How does a small protein grip a mostly oily patch while satisfying the charged and polar groups around it? That is the problem posed by this largely helical site on a sigma factor from Gammaproteobacteria, approached here with a 77-residue minibinder.

Target sequence: MVLELLEDIARLLEGLKPEVRKVFLMVQCDWLTYKLITKQMGISLRSVERYVAEALYYCSVLRYGANE

Starting binder: SVAEELIKKIIRQGPDFFKGQAEYWREIVEALEKALEEAGGADREDIEELIEAAKFLARFHEVNYEAAKKIEEELKR

Predicted starting complex, target first:
């Protein structure tokens, strides 16, 4: 049952582009600063900010369930 | 798989981290709901979007906390 909830979240996250999902998990689960993420992924700070915003928007839109 | 990746991070961090994050985001939701009561016009829509994102994050971390706790308990049997 807990694993079912976790799999539902994982399925939601599968809808994200791989680089967007990676940044989201680094921020939320690994507690990495944006600066460290730029170094580890070799991307700009603006890209990190954009990916975080994209992940949250995507998850919020699916959470609203407008098309369900 | 994404689920396997998430489980690895949950095990690495342990339950206390996710419990703290869930509590933090619930506090952010409460603060945003108060701000919404005082907001007018277009600001309300922006705050509502922030509330939904914060609610998602609170639930995300609470699910991770419960999973970490279950895994920890099964390892102690």
């Amino acid at each position: 049952m807990v694993l079912e909830l976790l799999e539902d979240i994982a399925r939601l996250l599968e809808g994200l582009k791989p680089e967007v999902r990676k940044v989201f998990l680094m921020v939320q689960c690994d507690w990495l600063t944006y600066k460290l993420i730029t170094k580890q992924m070799g991307i700009s700070l603006r890209s990190v900010e954009r990916y975080v915003a994209e992940a949250l928007y995507y998850c919020s839109v699916l959470r609203y369930g407008a098309n369900e | 798989s994404v689920a396997e990746e998430l489980i690895k991070k949950i095990i690495r961090q342990g339950p206390d981290f996710f419990k703290g994050q869930a509590e933090y985001w619930r506090e952010i939701v409460e603060a945003l709901e108060k701000a919404l009561e005082e907001a007018g016009g277009a600001d309300r829509e922006d705050i509502e979007e922030l509330i939904e994102a914060a609610k998602f994050l609170a639930r995300f971390h609470e699910v991770n906390y419960e999973a970490a706790k279950k895994i920890e308990e099964e390892l102690k049997r």

All structures and binding effects are predicted from modelled interfaces, not measured. Each trial edits the incumbent, the best design so far.

## Trial 1: position 56

Q: Does phenylalanine 56 to leucine leave predicted affinity intact?

A: No, it drops sharply, and the starting design stays. The binder's phenylalanine lies against target Leu12, Phe24 and Cys59; with leucine, the binder cannot be placed reliably. A smaller side chain probably underfills this hydrophobic patch.

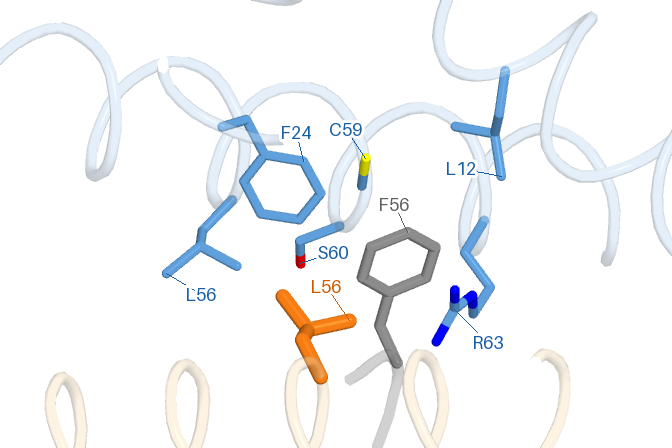
Phenylalanine 56 (gray, old) to leucine (orange, new), with target residues in blue, including Leu12, Phe24 and Cys59. These views use one predicted model apiece and draw its polar contacts as dashes; the discussion ignores those that don't recur across predictions.

## Trial 2: position 67

Q: What is the expected outcome of alanine 67 to valine?

A: Probably improved binding, so the edit is kept. Alanine only grazes target Val2 and Leu6, whereas valine rests against that leucine, although binder Ile10 loses touch with it. The added methyl groups plausibly fill a gap.

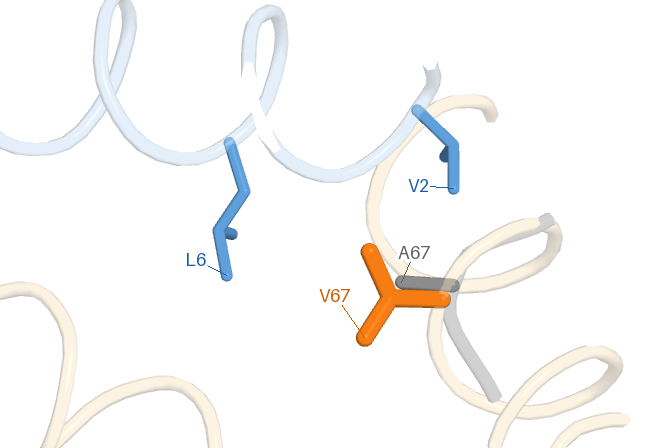
Alanine 67 to valine, beside target Val2 and Leu6.

## Trial 3: position 6

Q: Is leucine 6 to tyrosine predicted to harm binding?

A: Yes, severely, and it is discarded. Both side chains touch target Leu6 and Leu13, but tyrosine trades target Ala10 for Ile9, and binder Phe56 loses target Phe24. The bulky ring may push the binder out of register.

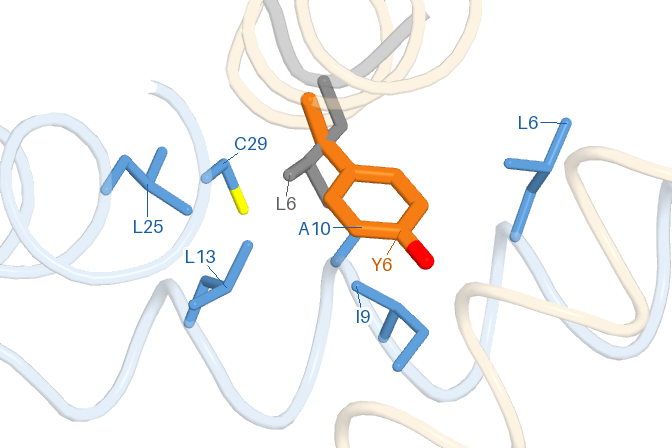
Leucine 6 to tyrosine, near target Leu6, Ile9, Ala10 and Leu13.

## Trial 4: position 70

Q: Is the lysine 70 to leucine version predicted to bind better than the incumbent?

A: Yes, and it takes over. Lysine touches target Val2; leucine meets target Leu3 instead, while binder Val67 picks up that valine. An uncharged side chain seems to suit this oily end of the target helix.

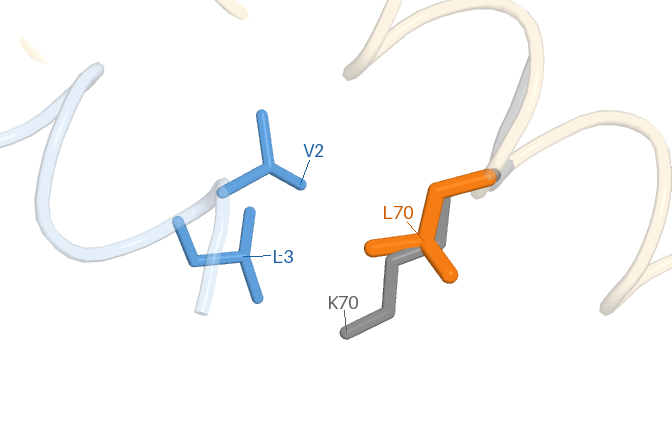
Lysine 70 to leucine, beside target Val2 and Leu3.

## Trial 5: position 2

Q: Does valine 2 to alanine preserve computed affinity?

A: No, it falls, so valine stays. Alanine still reaches target Glu14 and Arg21 but gives up Ala10 and Leu13. Its new backbone hydrogen bond to Glu14, and a salt bridge from binder Glu5 to target Arg21, apparently cannot repay the lost hydrophobic contact.

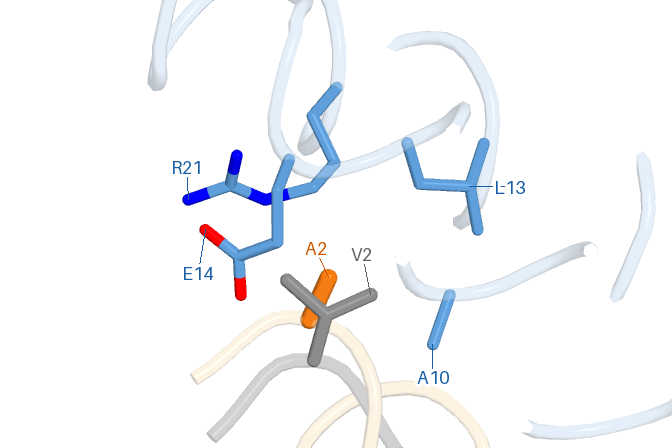
Valine 2 to alanine, with target Ala10, Leu13, Glu14 and Arg21.

## Trial 6: position 66

Q: What should we expect from glutamate 66 to threonine?

A: Probably diminished binding, and the incumbent stands. Either residue touches target Val2, but with threonine, binder Val67 loses target Val2 and Leu3. Threonine's branching is less favorable in helices and may disturb its neighbor.

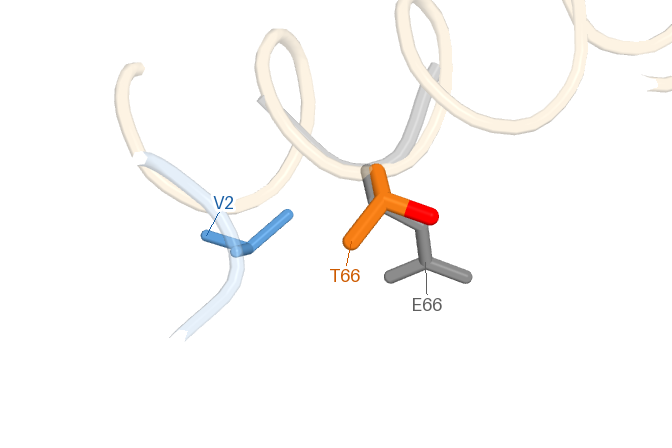
Glutamate 66 to threonine, beside target Val2.

## Trial 7: position 60

Q: Is phenylalanine 60 to tyrosine deleterious to modelled binding?

A: Yes, strongly, so it is dropped. The ring still meets target Ile9, Phe24 and Cys29, but binder Phe56 loses target Leu12 and Phe24. The added hydroxyl is probably hard to accommodate in such nonpolar surroundings.

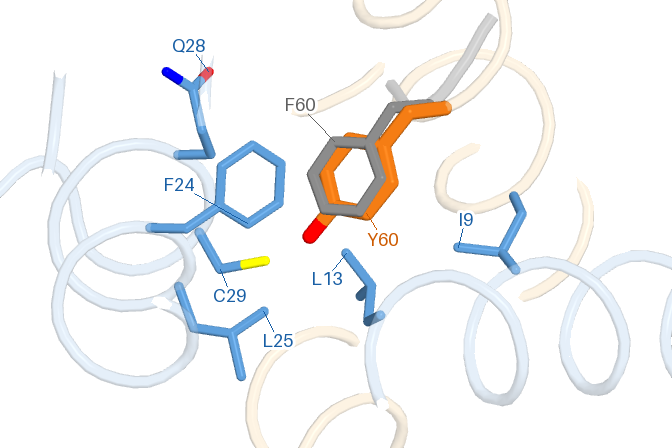
Phenylalanine 60 to tyrosine, among target Ile9, Phe24 and Cys29.

## Trial 8: position 18

Q: Does phenylalanine 18 to isoleucine make a better predicted binder?

A: No, the two are on par, and the incumbent stays. Phenylalanine touches target Cys29, while isoleucine finds no lasting partner. Binder Gln13 settles against that cysteine, perhaps compensating.

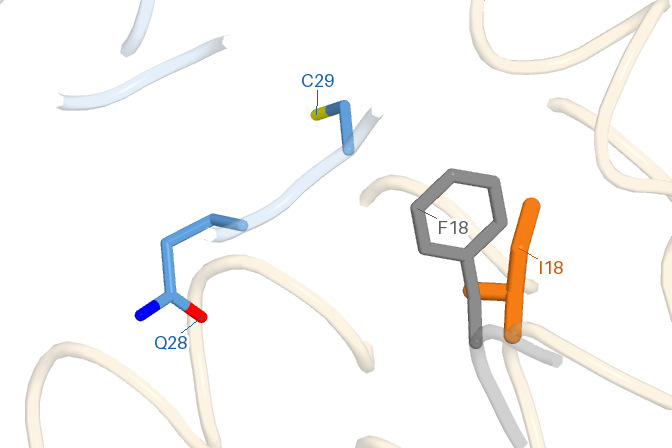
Phenylalanine 18 to isoleucine, near target Gln28 and Cys29.

## Trial 9: position 9

Q: Does lysine 9 to arginine leave predicted affinity intact?

A: Yes, though without a gain, so lysine remains. Both lie along target Leu25, Cys29 and Asp30 and form a salt bridge with the aspartate. Either long, positive side chain appears to serve.

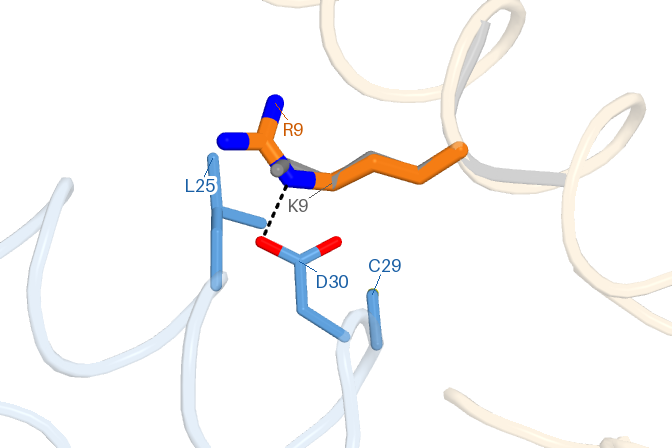
Lysine 9 to arginine, with target Leu25, Cys29 and Asp30.

## Trial 10: position 61

Q: What is the expected effect of histidine 61 to threonine?

A: Probably much weaker binding, so histidine stays. It rests against target Gln28 and hydrogen-bonds to it, whereas threonine makes no stable contact and is likely too short. Binder Phe18 also loses target Cys29.

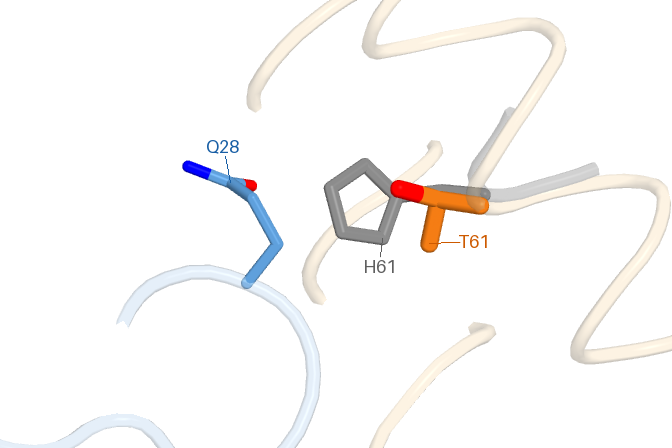
Histidine 61 to threonine, beside target Gln28.

## Trial 11: position 21

Q: Is glutamine 21 to lysine predicted to hurt binding?

A: Yes, and it is rejected. Glutamine leans on target Trp31, while lysine engages nothing consistently. The hydrogen bond from binder His61 to target Gln28 also disappears, so part of the cost may be indirect.

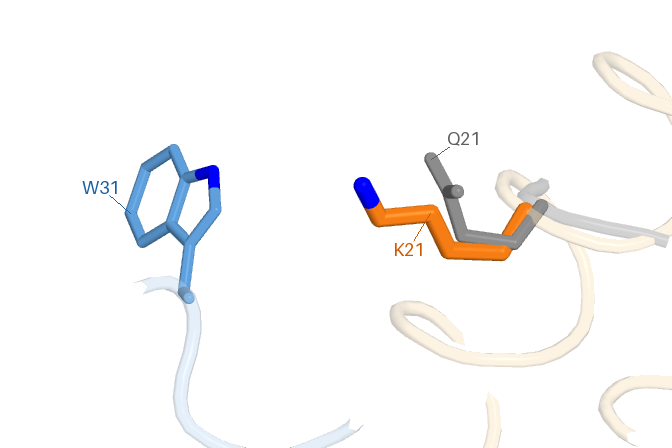
Glutamine 21 to lysine, beside target Trp31.

## Trial 12: positions 56 and 60

Q: Does phenylalanine 56 to tyrosine with phenylalanine 60 to leucine beat the incumbent?

A: No, it is a far poorer predicted binder, and neither edit is kept. The original rings cover target Ile9, Leu12, Phe24, Cys29, Cys59 and Tyr64; the variant has no dependable binding arrangement. The hydrophobic center is probably disrupted, but the blame cannot be divided.

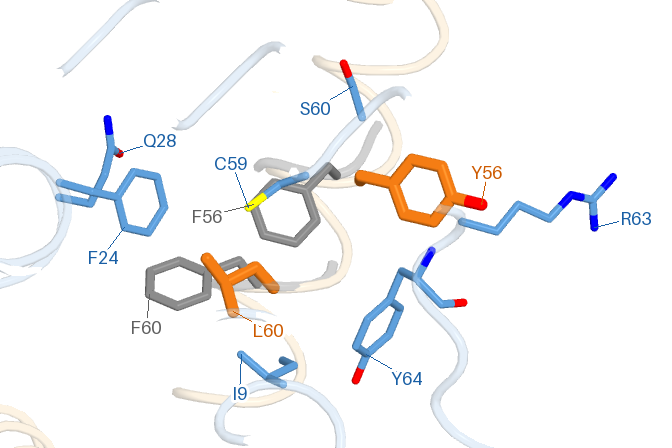
Phenylalanine 56 to tyrosine and phenylalanine 60 to leucine, laid onto the earlier design's pose near target Ile9, Phe24, Cys59 and Tyr64.

## Trial 13: positions 3 and 59

Q: Do alanine 3 to lysine and arginine 59 to glutamate together leave computed affinity unchanged?

A: No, it actually increases, and both are carried forward. Where alanine hardly reaches the target, lysine forms a salt bridge with target Glu7. Arginine lies against target Tyr64; glutamate hydrogen-bonds to it and pairs with target Arg63. Binder Glu52 and Lys55 also engage that tyrosine. Better charge matching is the likely reason, though neither edit is tested alone.

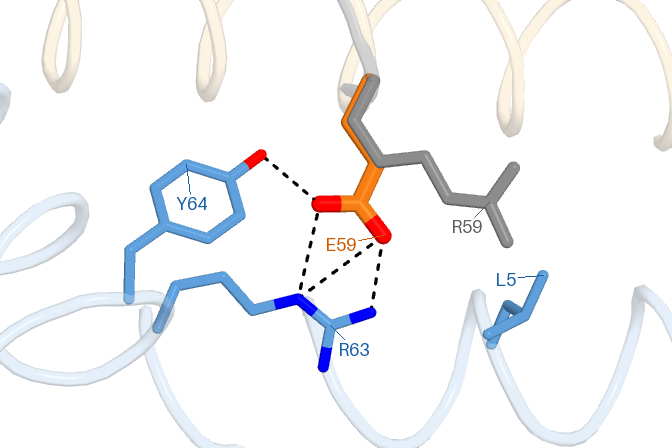
Arginine 59 to glutamate, with target Leu5, Arg63 and Tyr64.

## Trial 14: position 25

Q: What outcome is expected for tryptophan 25 to asparagine?

A: Probably unchanged binding, leaving the incumbent in place. Tryptophan merely brushes target Gln28, and asparagine makes no regular contact. Even a large side chain may contribute little from the margin.

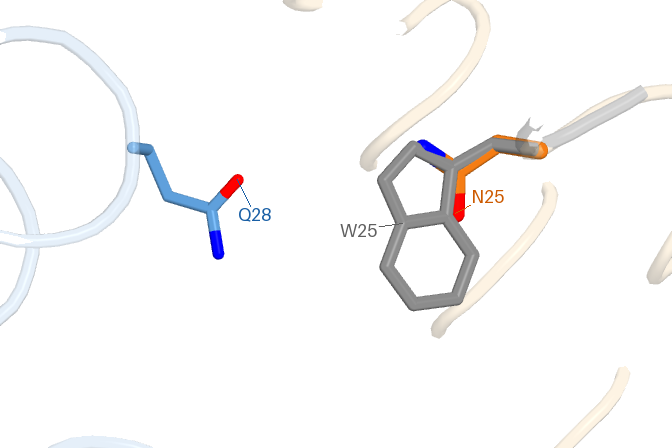
Tryptophan 25 to asparagine, near target Gln28.

## Trial 15: position 57

Q: Is leucine 57 to valine deleterious to predicted binding?

A: No, it is neutral, and leucine stays. Leucine nestles against target Phe24, Gln28 and Leu56; valine only skims the last two, and binder His61 loses its hydrogen bond to the target's Gln28 backbone. The contacts do not explain this tolerance.

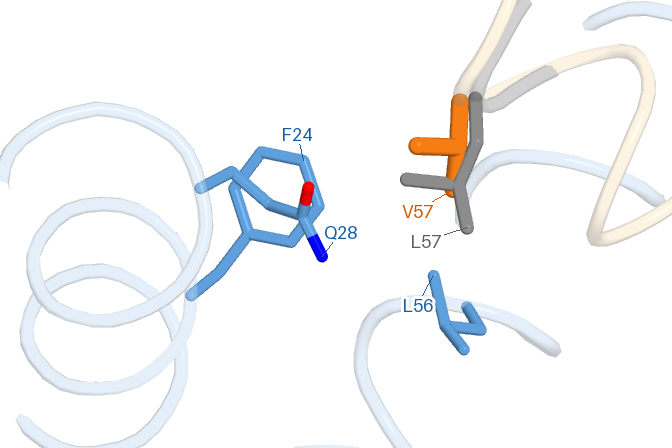
Leucine 57 to valine, with target Phe24, Gln28 and Leu56.

## Trial 16: positions 12 and 55

Q: Is the version with arginine 12 to phenylalanine and lysine 55 to leucine expected to bind better?

A: No, it is poorer and is set aside. Phenylalanine forfeits arginine's salt bridge with target Asp30 and finds no replacement. Leucine still touches target Tyr64, but the backbone hydrogen bond to it goes, as does binder His61's bond to target Gln28. Lost polar interactions may be responsible, with each edit's share unknown.

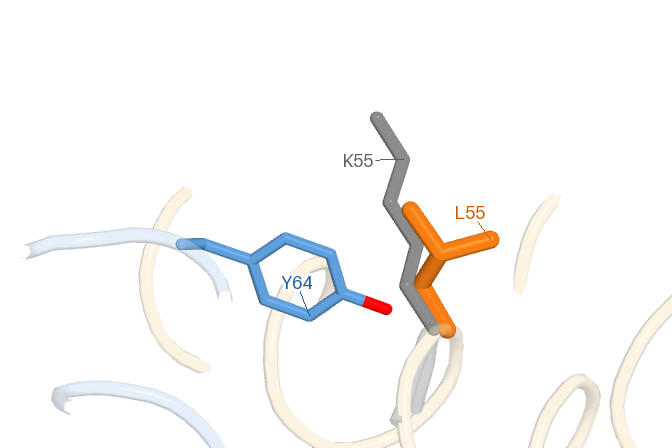
Lysine 55 to leucine, beside target Tyr64.

## Trial 17: position 9

Q: Does lysine 9 to glutamine preserve modelled affinity?

A: No, it falls steeply, so lysine is retained. Glutamine keeps target Cys29 but loses Leu25 and the Asp30 salt bridge. Since arginine is tolerated here, positive charge with a long reach seems to matter.

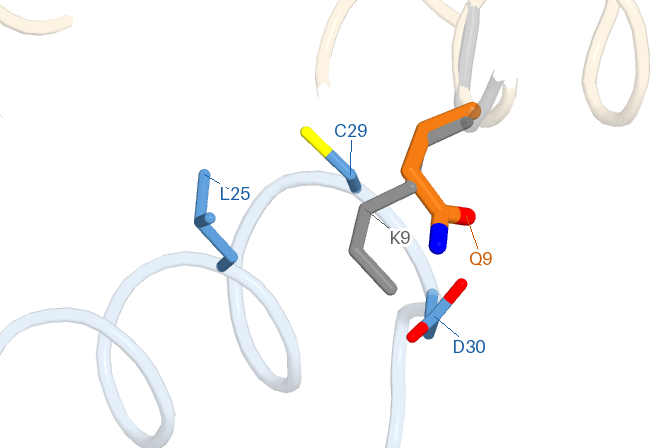
Lysine 9 to glutamine, with target Leu25, Cys29 and Asp30.

## Trial 18: position 49

Q: What is the expected result of glutamate 49 to aspartate?

A: Probably unchanged binding, and the incumbent holds. Glutamate scarcely reaches target Tyr57, and the shorter aspartate has no persistent contact, so there seems little to lose.

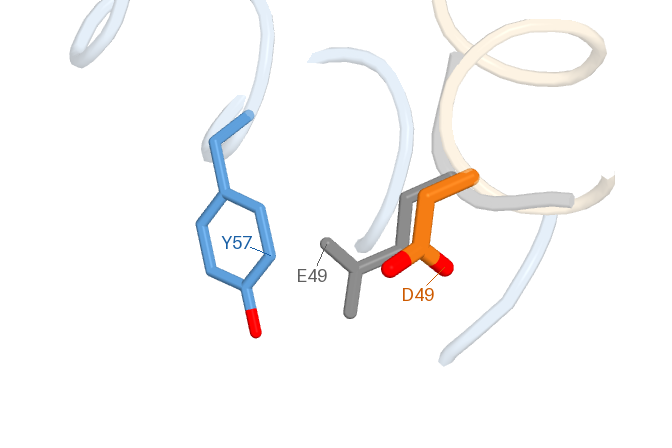
Glutamate 49 to aspartate, near target Tyr57.

## Trial 19: position 60

Q: Is phenylalanine 60 to methionine predicted to impair binding?

A: Yes, and phenylalanine stays. Methionine keeps target Ile9 and Phe24 but loses Gln28 and Cys29. The penalty is smaller than tyrosine's, suggesting that a flexible nonpolar chain partly replaces the ring while an added hydroxyl fits badly.

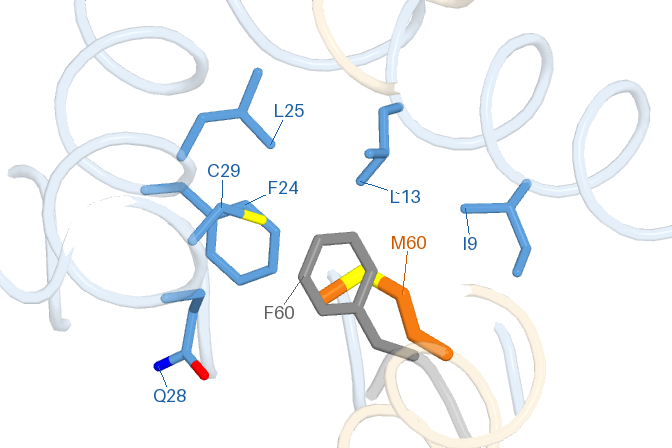
Phenylalanine 60 to methionine, among target Ile9, Phe24, Gln28 and Cys29.

## What the predictions favor

The best design overall is: SVKEELIKKIIRQGPDFFKGQAEYWREIVEALEKALEEAGGADREDIEELIEAAKFLAEFHEVNYEVAKLIEEELKR

It combines alanine 3 to lysine, arginine 59 to glutamate, alanine 67 to valine and lysine 70 to leucine, and is predicted to bind far better than the start.

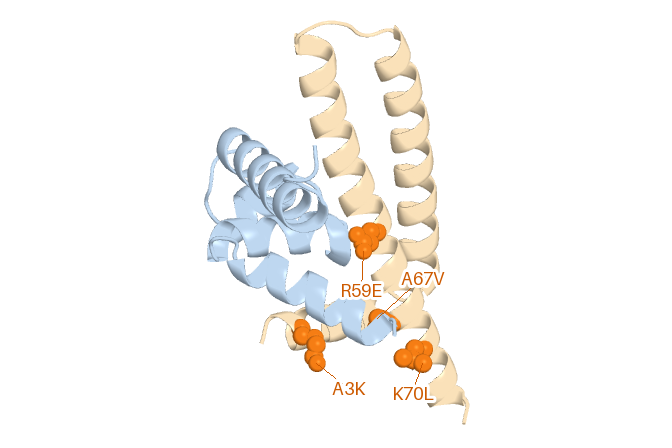
The final complex, with the target pale blue, the binder pale orange and side chains that differ from the start as orange spheres.

The predictions favor a hydrophobic center, with binder Phe56 and Phe60 covering the patch around target Phe24. Modest aliphatic side chains at binder positions 2, 6, 67 and 70 extend it along the target's first helix.

Around that center, they favor matched polar partners: lysine or arginine at binder position 9 for target Asp30, binder His61 for target Gln28, and binder Lys3 and Glu59, supported only as a pair, for target Glu7 and Arg63. The binder's Gln21, Glu66 and the Arg12 and Lys55 pair also outperform their tested replacements, while its positions 18, 25, 49 and 57 tolerate the edits tried.

They argue against replacing the central phenylalanines, crowding binder position 6 with tyrosine, shortening binder Val2 or His61, and removing the positive charge that faces target Asp30.